# Interface swaps in an antibody Fv against a c-type cytochrome

Target, an alphaproteobacterial c-type cytochrome: MQKVILCVMAGLLGACDGSQSDNERTVLLPPTPAQIAFAEDAMPTNENLSEKYDRSCRACHSLVDAAAPLTGHSAAWKIRLDARDWEGLLASTRNGFNAMPINGYCNDCSDDDLNGLIEFMSGETKP

Starting Fv: VH: DVQLKQSGPGLVQPSQSLSITCTVSGFSLSTSVIHWVRQSPGKGLEWLGVITLFGNTVYNAAFISRLTISKDNSKSQVFFKMNSLQANDTGIYYCGRPYWEEAIRYWGQGTSVTVSS VL: DIQMTQTTSSLSASLGDRVTISCRASQDVGVFLNWYQQKPDGTVKLLIYYTSYLQSGVPSRFSGSGSGTDYSLTISNLEQEDIATYFCQQSWSTTWTFGGGTKLEIK

Backbone model:
């Protein structure tokens, strides 16, 4: 997890948590308390995506029990990506799926916007 | 301390309506999703529908013509109403809550319903 | 709708036995397969989600496996408290469907 970012200013522990990208993939399936807290507060850094996320996807994907994959819970997003691939996730967003409404409530999102939001929430990169 | 506590009548006459209240505690109804499932002797467990955190519903097509699920977030209550009950609607009715997973993690205690003449 | 079939409706076994309960889906449901335990008093609890992951508090003698259309729940070292009816359920589609259940009894 984010051990190095725990802001060890002076006297830091340089190797305290293994922040390498390949080694940072979570093996735990349930979301941890840290992942739940991350989802509640996390926002895209891109200003356009941040505005769109806040008024749409965030309503469900920031909440652990909204029956939606939690932002930053990579295991849950990977399960869906393995099952339906990137194009399937985009189509589900456009058309609605289960409790997720058409366009994920972002009716003015372009495909590039939706791809960026899925990248933010999943931690994955569009193929 | 997540609990889903169900109330409602146990005996219903044919053609009448069934009403069940699922009262929840230990979580906020305004941020969660509630499913309904029944169990009948002839068909085992059947998923009936779901109400979302926004109050939108998705119903099993077999029940959509006679089923209404609604809620009152301020009372922490979900309301289940099914019309035109017949004998084959006899069974146990459950409300249930997922958490992060696509499954019903928390179950109400069930409401036993008998439809008899 | 996706039909879930548990062809064995009732099963008897002895304490300590290894028991396998089968579930077949009418189409590929991937990992989106769950198992529930219903005790004789009507209490229902989630045992396994996403085919093979144990829910918190479930004894390690329970395990799940499968892929495509064929899935199974295994109970190793059967105990008295395992008297229950076991249901599989798919969450691949919007309309969730359950198997018919397998009632497990101890001889």
């Amino acid at each position: 997890m984010q051990k190095v970012i725990l802001c060890v200013m002076a006297g830091l522990l340089g190797a305290c948590d293994g922040s390498q990208s390949d080694n940072e993939r979570t093996v735990l399936l349930p979301p941890t308390p840290a992942q739940i807290a991350f989802a509640e507060d996390a926002m895209p850094t891109n200003e356009n995506l941040s505005e769109k996320y806040d008024r749409s996807c965030r309503a469900c994907h920031s909440l652990v029990d909204a029956a939606a994959p939690l932002t930053g819970h990579s295991a849950a997003w990977k399960i869906r990506l393995d099952a339906r691939d990137w194009e399937g996730l985009l189509a589900s967003t456009r058309n609605g799926f289960n409790a997720m409404p058409i366009n994920g409530y972002c009716n003015d999102c372009s495909d590039d916007d939706l791809n960026g939001l899925i990248e933010f929430m999943s931690g994955e990169t569009k193929p | 301390d997540v609990q889903l506590k169900q109330s409602g009548p146990g005996l219903v006459q044919p053609s009448q309506s069934l009403s069940i209240t699922c009262t929840v505690s230990g979580f906020s109804l305004s941020t969660s999703v509630i499913h309904w499932v029944r169990q009948s002797p002839g068909k085992g467990l059947e998923w009936l529908g779901v109400i979302t955190l926004f109050g939108n519903t998705v119903y099993n097509a077999a029940f959509i013509s006679r089923l209404t699920i609604s809620k009152d977030n301020s009372k922490s209550q979900v309301f289940f109403k099914m019309n035109s009950l017949q004998a084959n609607d006899t069974g146990i009715y459950y409300c249930g809550r997922p958490y992060w997973e696509e499954a019903i993690r928390y179950w109400g205690q069930g409401t036993s319903v008998t439809v008899s003449s | 709708d996706i039909q879930m079939t548990q062809t064995t409706s009732s099963l008897s076994a002895s304490l300590g036995d290894r028991v396998t309960i089968s579930c077949r889906a009418s189409q590929d449901v991937g990992v989106f397969l769950n198992w529930y335990q219903q005790k004789p008093d009507g209490t229902v609890k989630l045992l396994i989600y996403y085919t093979s992951y144990l829910q918190s508090g479930v004894p390690s003698r329970f395990s799940g496996s499968g892929s495509g259309t064929d899935y199974s729940l295994t109970i190793s070292n059967l105990e008295q408290e395992d008297i229950a009816t076991y249901f599989c359920q798919q969450s691949w589609s919007t309309t969730w469907t359950f198997g018919g259940g397998t009632k497990l009894e101890i001889k």

The starting site spans target Leu29–Pro31, the stretch from Ala59 to His73, a helix carrying Ile79, Arg80, Ala83 and Arg84, and a loop bearing Asn98, Ala99 and Tyr105. All structures and binding effects here are computed predictions, not laboratory measurements.

Numbering is sequential along each chain, not by an antibody scheme. Binder residues are marked heavy or light, and unmarked residues belong to the target. Each variant is built on, and compared with, the best design so far.

## 1. Light Y50K

Light Tyr50, in CDR-L2, packs against target Leu29 and Ile79. With lysine there, predicted affinity falls sharply. The complex cannot be placed reliably, perhaps because a flexible cation suits this hydrophobic patch poorly and sits near Arg80.

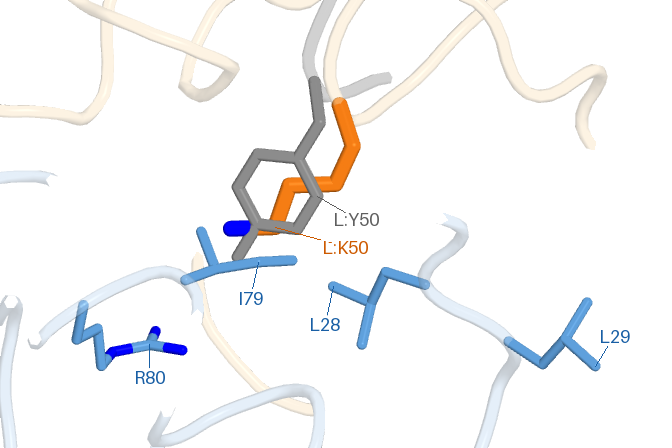
Light Y50K near target Leu28, Leu29, Ile79 and Arg80, with the old side chain gray, the new one orange and target residues blue. Each close-up shows one of several predicted models, with close polar atoms joined by dashes; some don't hold up in repeat predictions, and the text doesn't count them.

## 2. Heavy N56D + light Y53I

Heavy Asn56 (CDR-H2) grazes Tyr105, and light Tyr53 (CDR-L2) rests on Leu29. The variant ranks better, and both swaps carry forward. Heavy Asp56 hydrogen-bonds to Tyr105, while light Ile53, light Tyr50 and heavy Trp100 now meet Leu28. Either the carboxylate acceptor or the new hydrophobic packing could be responsible.

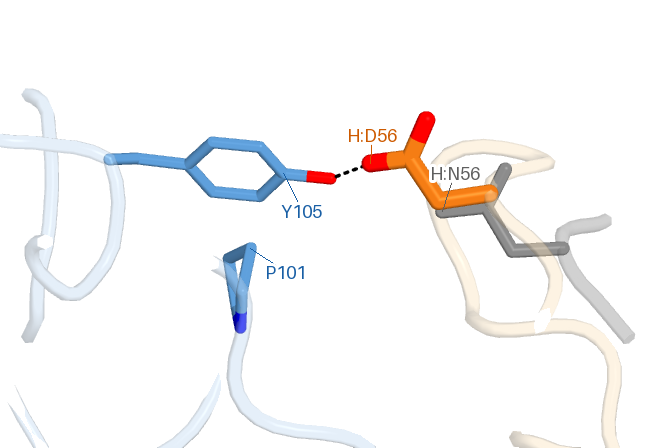
Heavy N56D beside target Pro101 and Tyr105.

## 3. Light Y49F

Light Tyr49, a framework residue, only brushes Pro30. Computed binding goes down steeply with phenylalanine. The new ring finds no lasting contact, light Val31 leaves Ile79, and light Thr94 loses a hydrogen bond to Asn98. The old contacts do not explain why one hydroxyl matters so much.

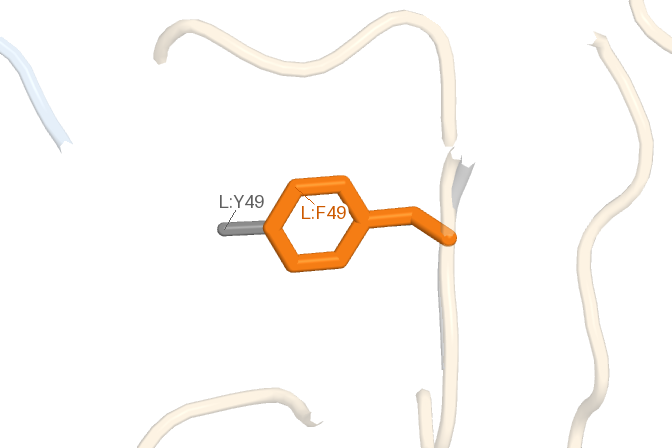
Light Y49F, with the old binder laid onto the new pose and no target residue near enough to draw.

## 4. Heavy T31V+S32T + light S93V

In CDR-H1, heavy Thr31 packs against Leu63 and heavy Ser32 grazes Asp65, while light Ser93 (CDR-L3) skims Asn98. The ranking is essentially unchanged, so nothing is kept. Heavy Val31 still covers Leu63, and light Val93 remains peripheral. Heavy Thr32 packs on Asp65 and bonds to its backbone, a gain possibly offset by light Tyr50 leaving Ile79.

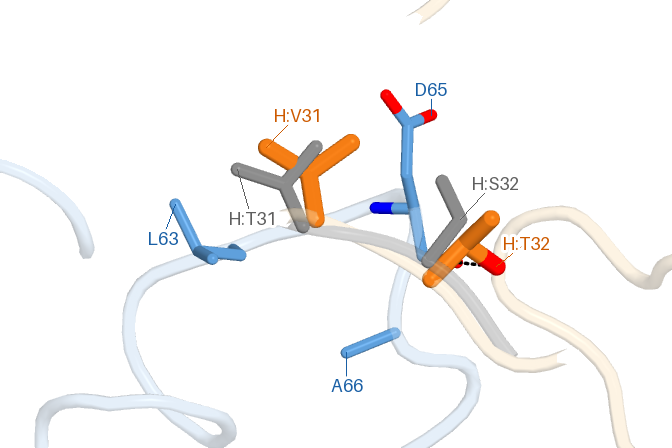
Heavy T31V+S32T with target Leu63, Asp65 and Ala66.

## 5. Light Y50T

Light Tyr50 now lies against Leu28 and Ile79 and hydrogen-bonds to Arg80. The threonine variant underperforms in silico. Only the Leu28 contact survives, suggesting that a long aromatic side chain is needed to reach both the loop and the helix.

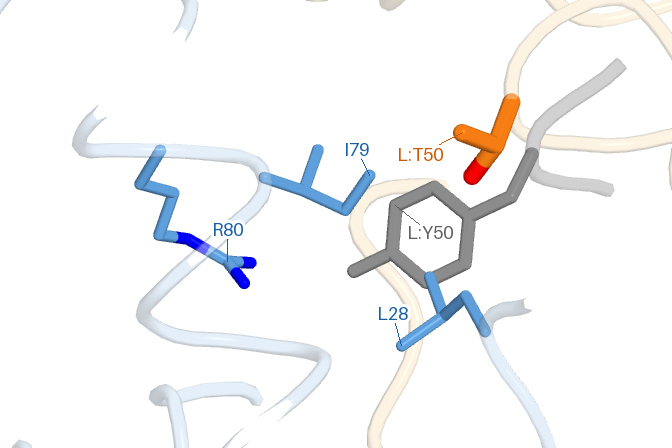
Light Y50T among target Leu28, Ile79 and Arg80.

## 6. Heavy T52N+D56E+V58L

Within CDR-H2, heavy Thr52 touches Ala99, heavy Asp56 bonds to Tyr105, and heavy Val58 brushes Asn98. Predicted affinity holds level, and the swaps are dropped. Heavy Asn52 bonds to the Ala99 backbone, heavy Glu56 keeps the Tyr105 bond, and heavy Leu58 packs on Asn98. Light Thr94 loses a bond to Asn98, so gains and losses may cancel.

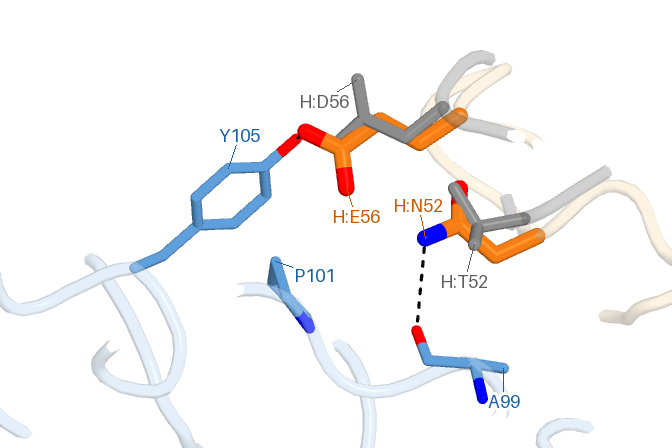
Heavy T52N+D56E near target Ala99, Pro101 and Tyr105.

## 7. Heavy T31D

Heavy Thr31 sits against Leu63. Aspartate leaves computed binding about where it was and is not adopted. The Leu63 contact persists, and heavy Ser32 gains a bond to the Asp65 backbone. This position appears tolerant, even of a charge.

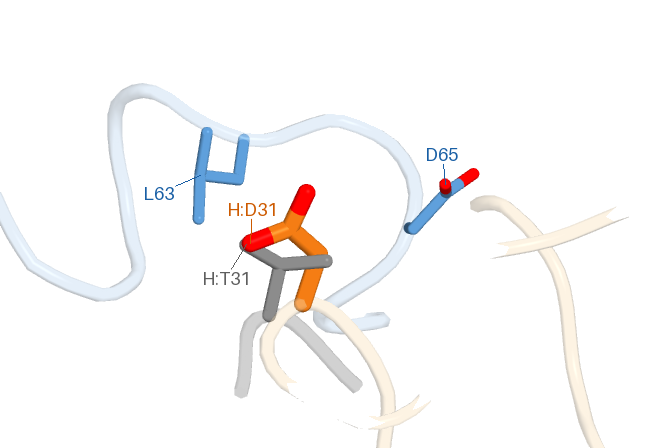
Heavy T31D beside target Leu63 and Asp65.

## 8. Heavy T31V + light S93T+T94A

Heavy Thr31 contacts Leu63, light Ser93 grazes Asn98, and light Thr94 makes several hydrogen bonds with Asn98. This variant ranks worse. Heavy Val31 keeps Leu63, and light Thr93 stays marginal. Light Ala94 packs on Phe97 but bonds to Asn98 only through its own backbone. The missing hydroxyl is a plausible cause, though it is not tested alone.

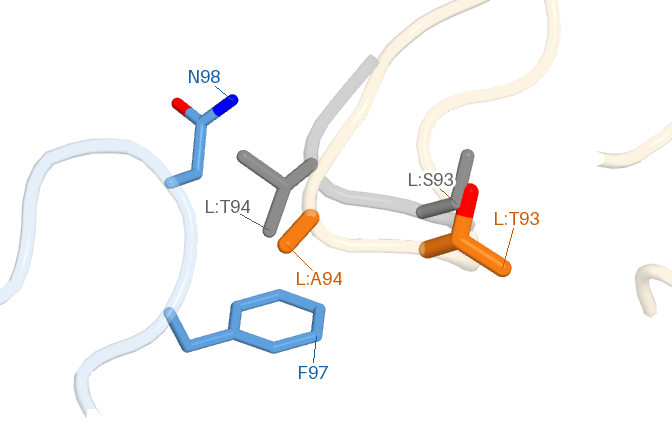
Light S93T+T94A facing target Phe97 and Asn98.

## 9. Heavy V58F+E102Q + light T94I

Heavy Val58 skims Asn98, light Thr94 bonds to it, and heavy Glu102 (CDR-H3) forms a salt bridge with Arg80. Predicted affinity falls a long way, and no dependable binding geometry emerges. Losing the charge, losing the hydroxyl or crowding Asn98 could each contribute.

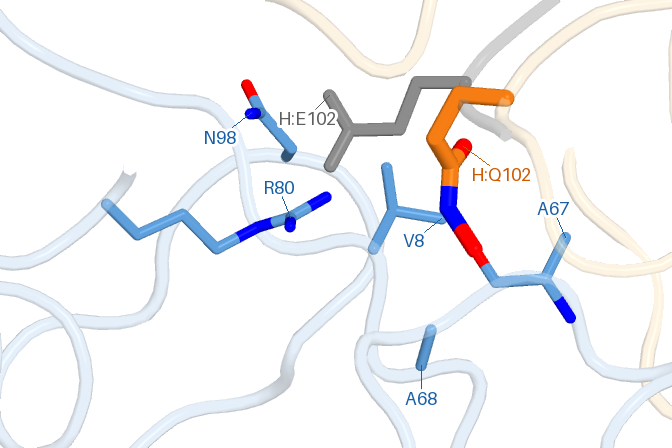
Heavy E102Q near target Ala67, Arg80 and Asn98.

## 10. Heavy E102F + light W92E

Heavy Glu102 pairs with Arg80, while light Trp92 (CDR-L3) covers Ala83 and Arg84 and bonds to Arg84 through its backbone. The pair underperforms badly in silico. Heavy Phe102 packs on Phe97, and light Glu92 forms a salt bridge with Arg84. These contacts apparently cannot replace the Arg80 bridge and the indole's packing on the helix.

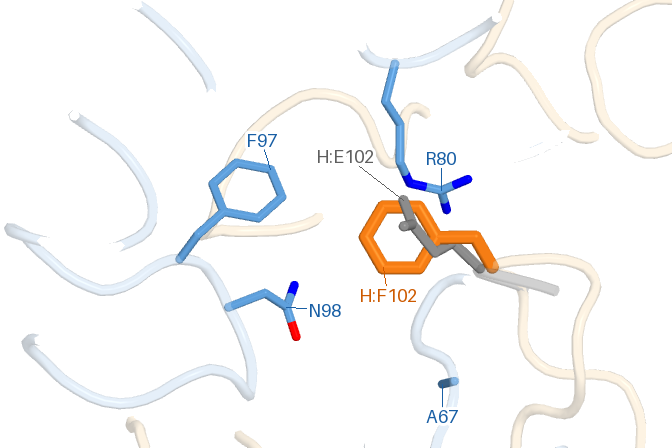
Heavy E102F with target Ala67, Arg80, Phe97 and Asn98.

## 11. Heavy D56F

Heavy Asp56 hydrogen-bonds to Tyr105. With phenylalanine, computed binding goes down. The ring makes no stable target contact, which suggests that Tyr105 is better served here by a hydrogen-bond acceptor than by an aromatic partner.

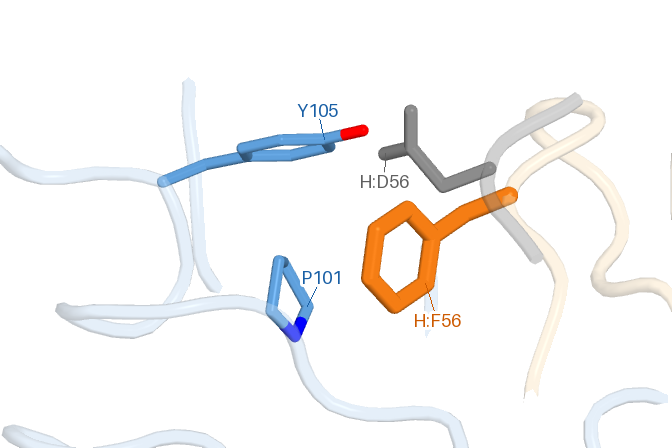
Heavy D56F near target Pro101 and Tyr105.

## 12. Heavy T52N

Heavy Thr52 packs against Ala99. Asparagine alone raises predicted affinity, giving a new best design so far. Its amide, able both to donate and to accept, bonds to the Ala99 backbone and to Tyr105. The second bond is absent in variant 6, where the accompanying swaps may mask the benefit.

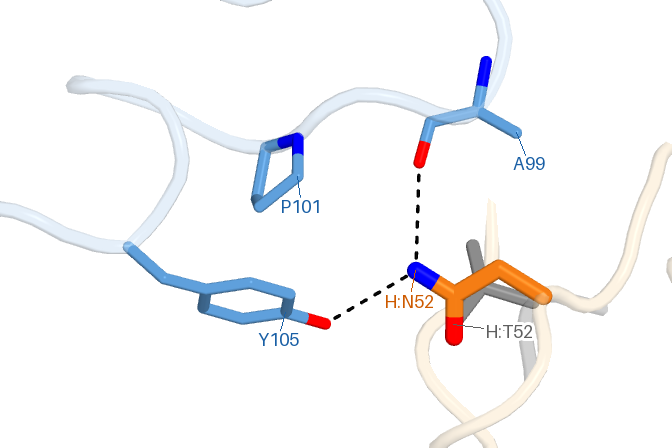
Heavy T52N among target Ala99, Pro101 and Tyr105.

## 13. Heavy T31H+P98Q + light F32Y

Heavy Thr31 touches Leu63, heavy Pro98 (CDR-H3) touches Ala67, and light Phe32 (CDR-L1) lies on Ile79 and Arg80. The variant ranks far worse. Heavy His31 and heavy Gln98 retain those partners, but light Tyr32 shifts to Ala83, and two bonds to Asn98 disappear. A displaced ring or a looser CDR-H3 without its proline could be the cause.

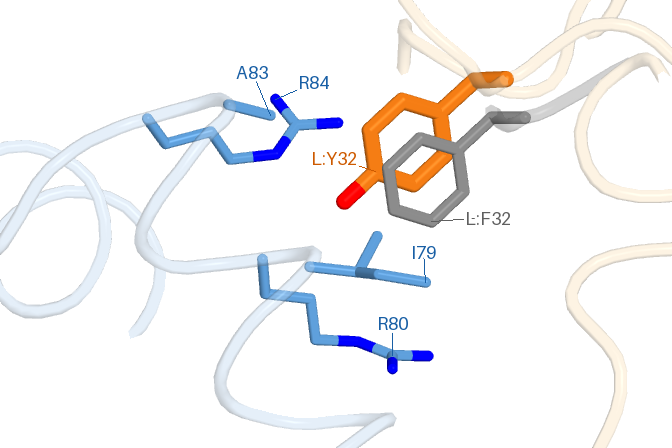
Light F32Y along target Ile79, Arg80, Ala83 and Arg84.

## 14. Heavy V50T+R97G+Y99R

Heavy Val50 (CDR-H2) grazes Ala99. In CDR-H3, heavy Arg97 forms a salt bridge with Asp65, and heavy Tyr99 packs on Val64 and Asp65 while pairing backbones with Ala67. Computed binding goes down sharply. Heavy Thr50 stays marginal, heavy Gly97 loses contact, and heavy Arg99 takes over the bridge while keeping the backbone bond. Relocating the charge probably fails to repay the lost aromatic packing, and glycine may loosen the loop.

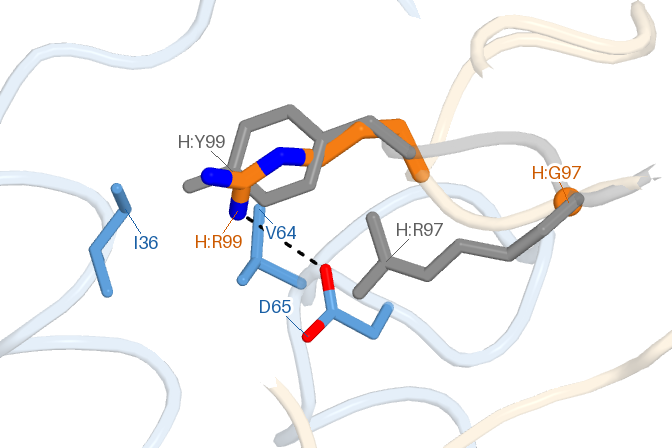
Heavy R97G+Y99R near target Val64 and Asp65.

## 15. Heavy W100M + light V31L+Y49L

Heavy Trp100 (CDR-H3) spans Leu28 through Pro31 and His73, light Val31 (CDR-L1) touches Ile79, and light Tyr49 brushes Pro30. Predicted affinity falls. Heavy Met100 only skims Pro31, Ala67 and His73, light Leu31 loses contact, and light Leu49 grazes Leu28. Losing the broad indole surface is the likeliest cost, although the swaps are not separated.

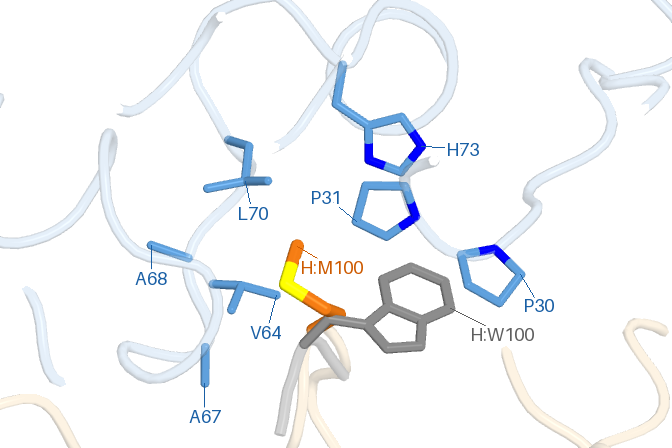
Heavy W100M among target Pro30, Pro31, Val64, Ala67 and His73.

## 16. Light I53Y

Light Ile53 packs against Leu28. Restoring the original tyrosine ranks worse. It keeps that contact and bonds to the backbones of Thr26 and Leu28, but light Val31 leaves Ile79 and light Thr94 loses a bond to Asn98. The larger ring may shift the light chain, and the result suggests that isoleucine contributes to the gain in variant 2.

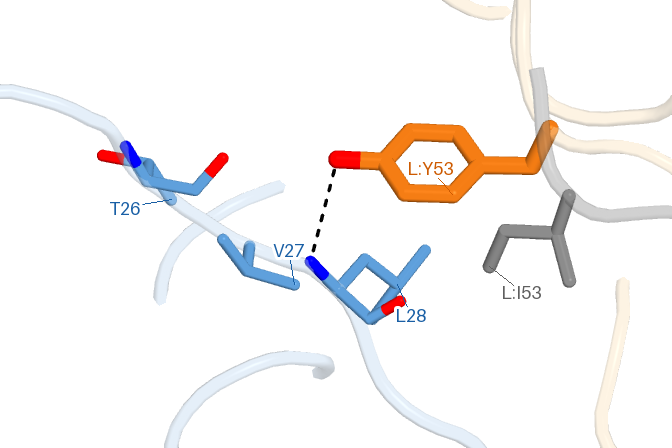
Light I53Y beside target Thr26, Val27 and Leu28.

## 17. Heavy F54L+V58N+E101I

Heavy Phe54 (CDR-H2) packs on Ala59 and Tyr105, heavy Val58 grazes Asn98, and heavy Glu101 (CDR-H3) grazes Ala67. The variant outperforms the best design so far in silico, and all three swaps are kept. Heavy Leu54 retains Tyr105, heavy Ile101 stays marginal, and heavy Asn58 packs on Asn98 and bonds to its backbone. That bond may help, as may new packing by heavy Val33 on Ala66 and Ala99, but no single swap can be credited.

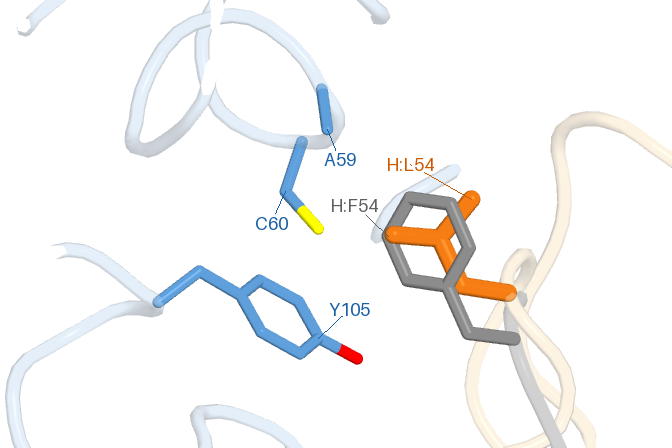
Heavy F54L near target Ala59, Cys60 and Tyr105.

## The resulting design

The best design overall is variant 17, carrying heavy T52N+F54L+N56D+V58N+E101I and light Y53I. It ranks far better than the start, and its interface is predicted with confidence.

Final Fv: VH: DVQLKQSGPGLVQPSQSLSITCTVSGFSLSTSVIHWVRQSPGKGLEWLGVINLLGDTNYNAAFISRLTISKDNSKSQVFFKMNSLQANDTGIYYCGRPYWIEAIRYWGQGTSVTVSS VL: DIQMTQTTSSLSASLGDRVTISCRASQDVGVFLNWYQQKPDGTVKLLIYYTSILQSGVPSRFSGSGSGTDYSLTISNLEQEDIATYFCQQSWSTTWTFGGGTKLEIK

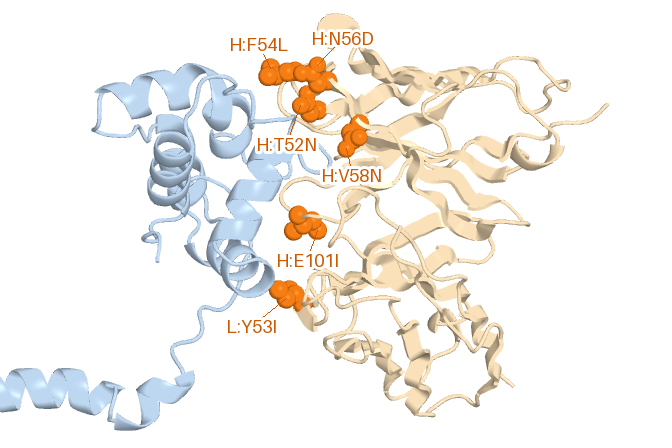
The final complex, with the target pale blue, the binder pale orange and side chains that differ from the start as orange spheres.

## What the target asks of a binder

The predictions favor polar partners for the Asn98–Tyr105 loop: an amide at heavy 52, an acceptor such as aspartate at heavy 56, and probably heavy Asn58 and light Thr94. On the hydrophobic stretch from Leu28 to Pro31, they favor light Tyr50, a compact light Ile53 and, probably, heavy Trp100.

Designs that rank well also keep heavy Arg97 paired with Asp65, heavy Glu102 paired with Arg80, heavy Tyr99 on Val64, and light Phe32 and light Trp92 on the helix, although these positions are only tested in combination. Heavy 31 appears permissive.

The predictions argue against lysine or threonine at light 50, phenylalanine at heavy 56, and removing the hydroxyl of light Tyr49, despite its scant contact. Both variants that give up an existing salt bridge and aromatic packing for a new ion pair rank far worse.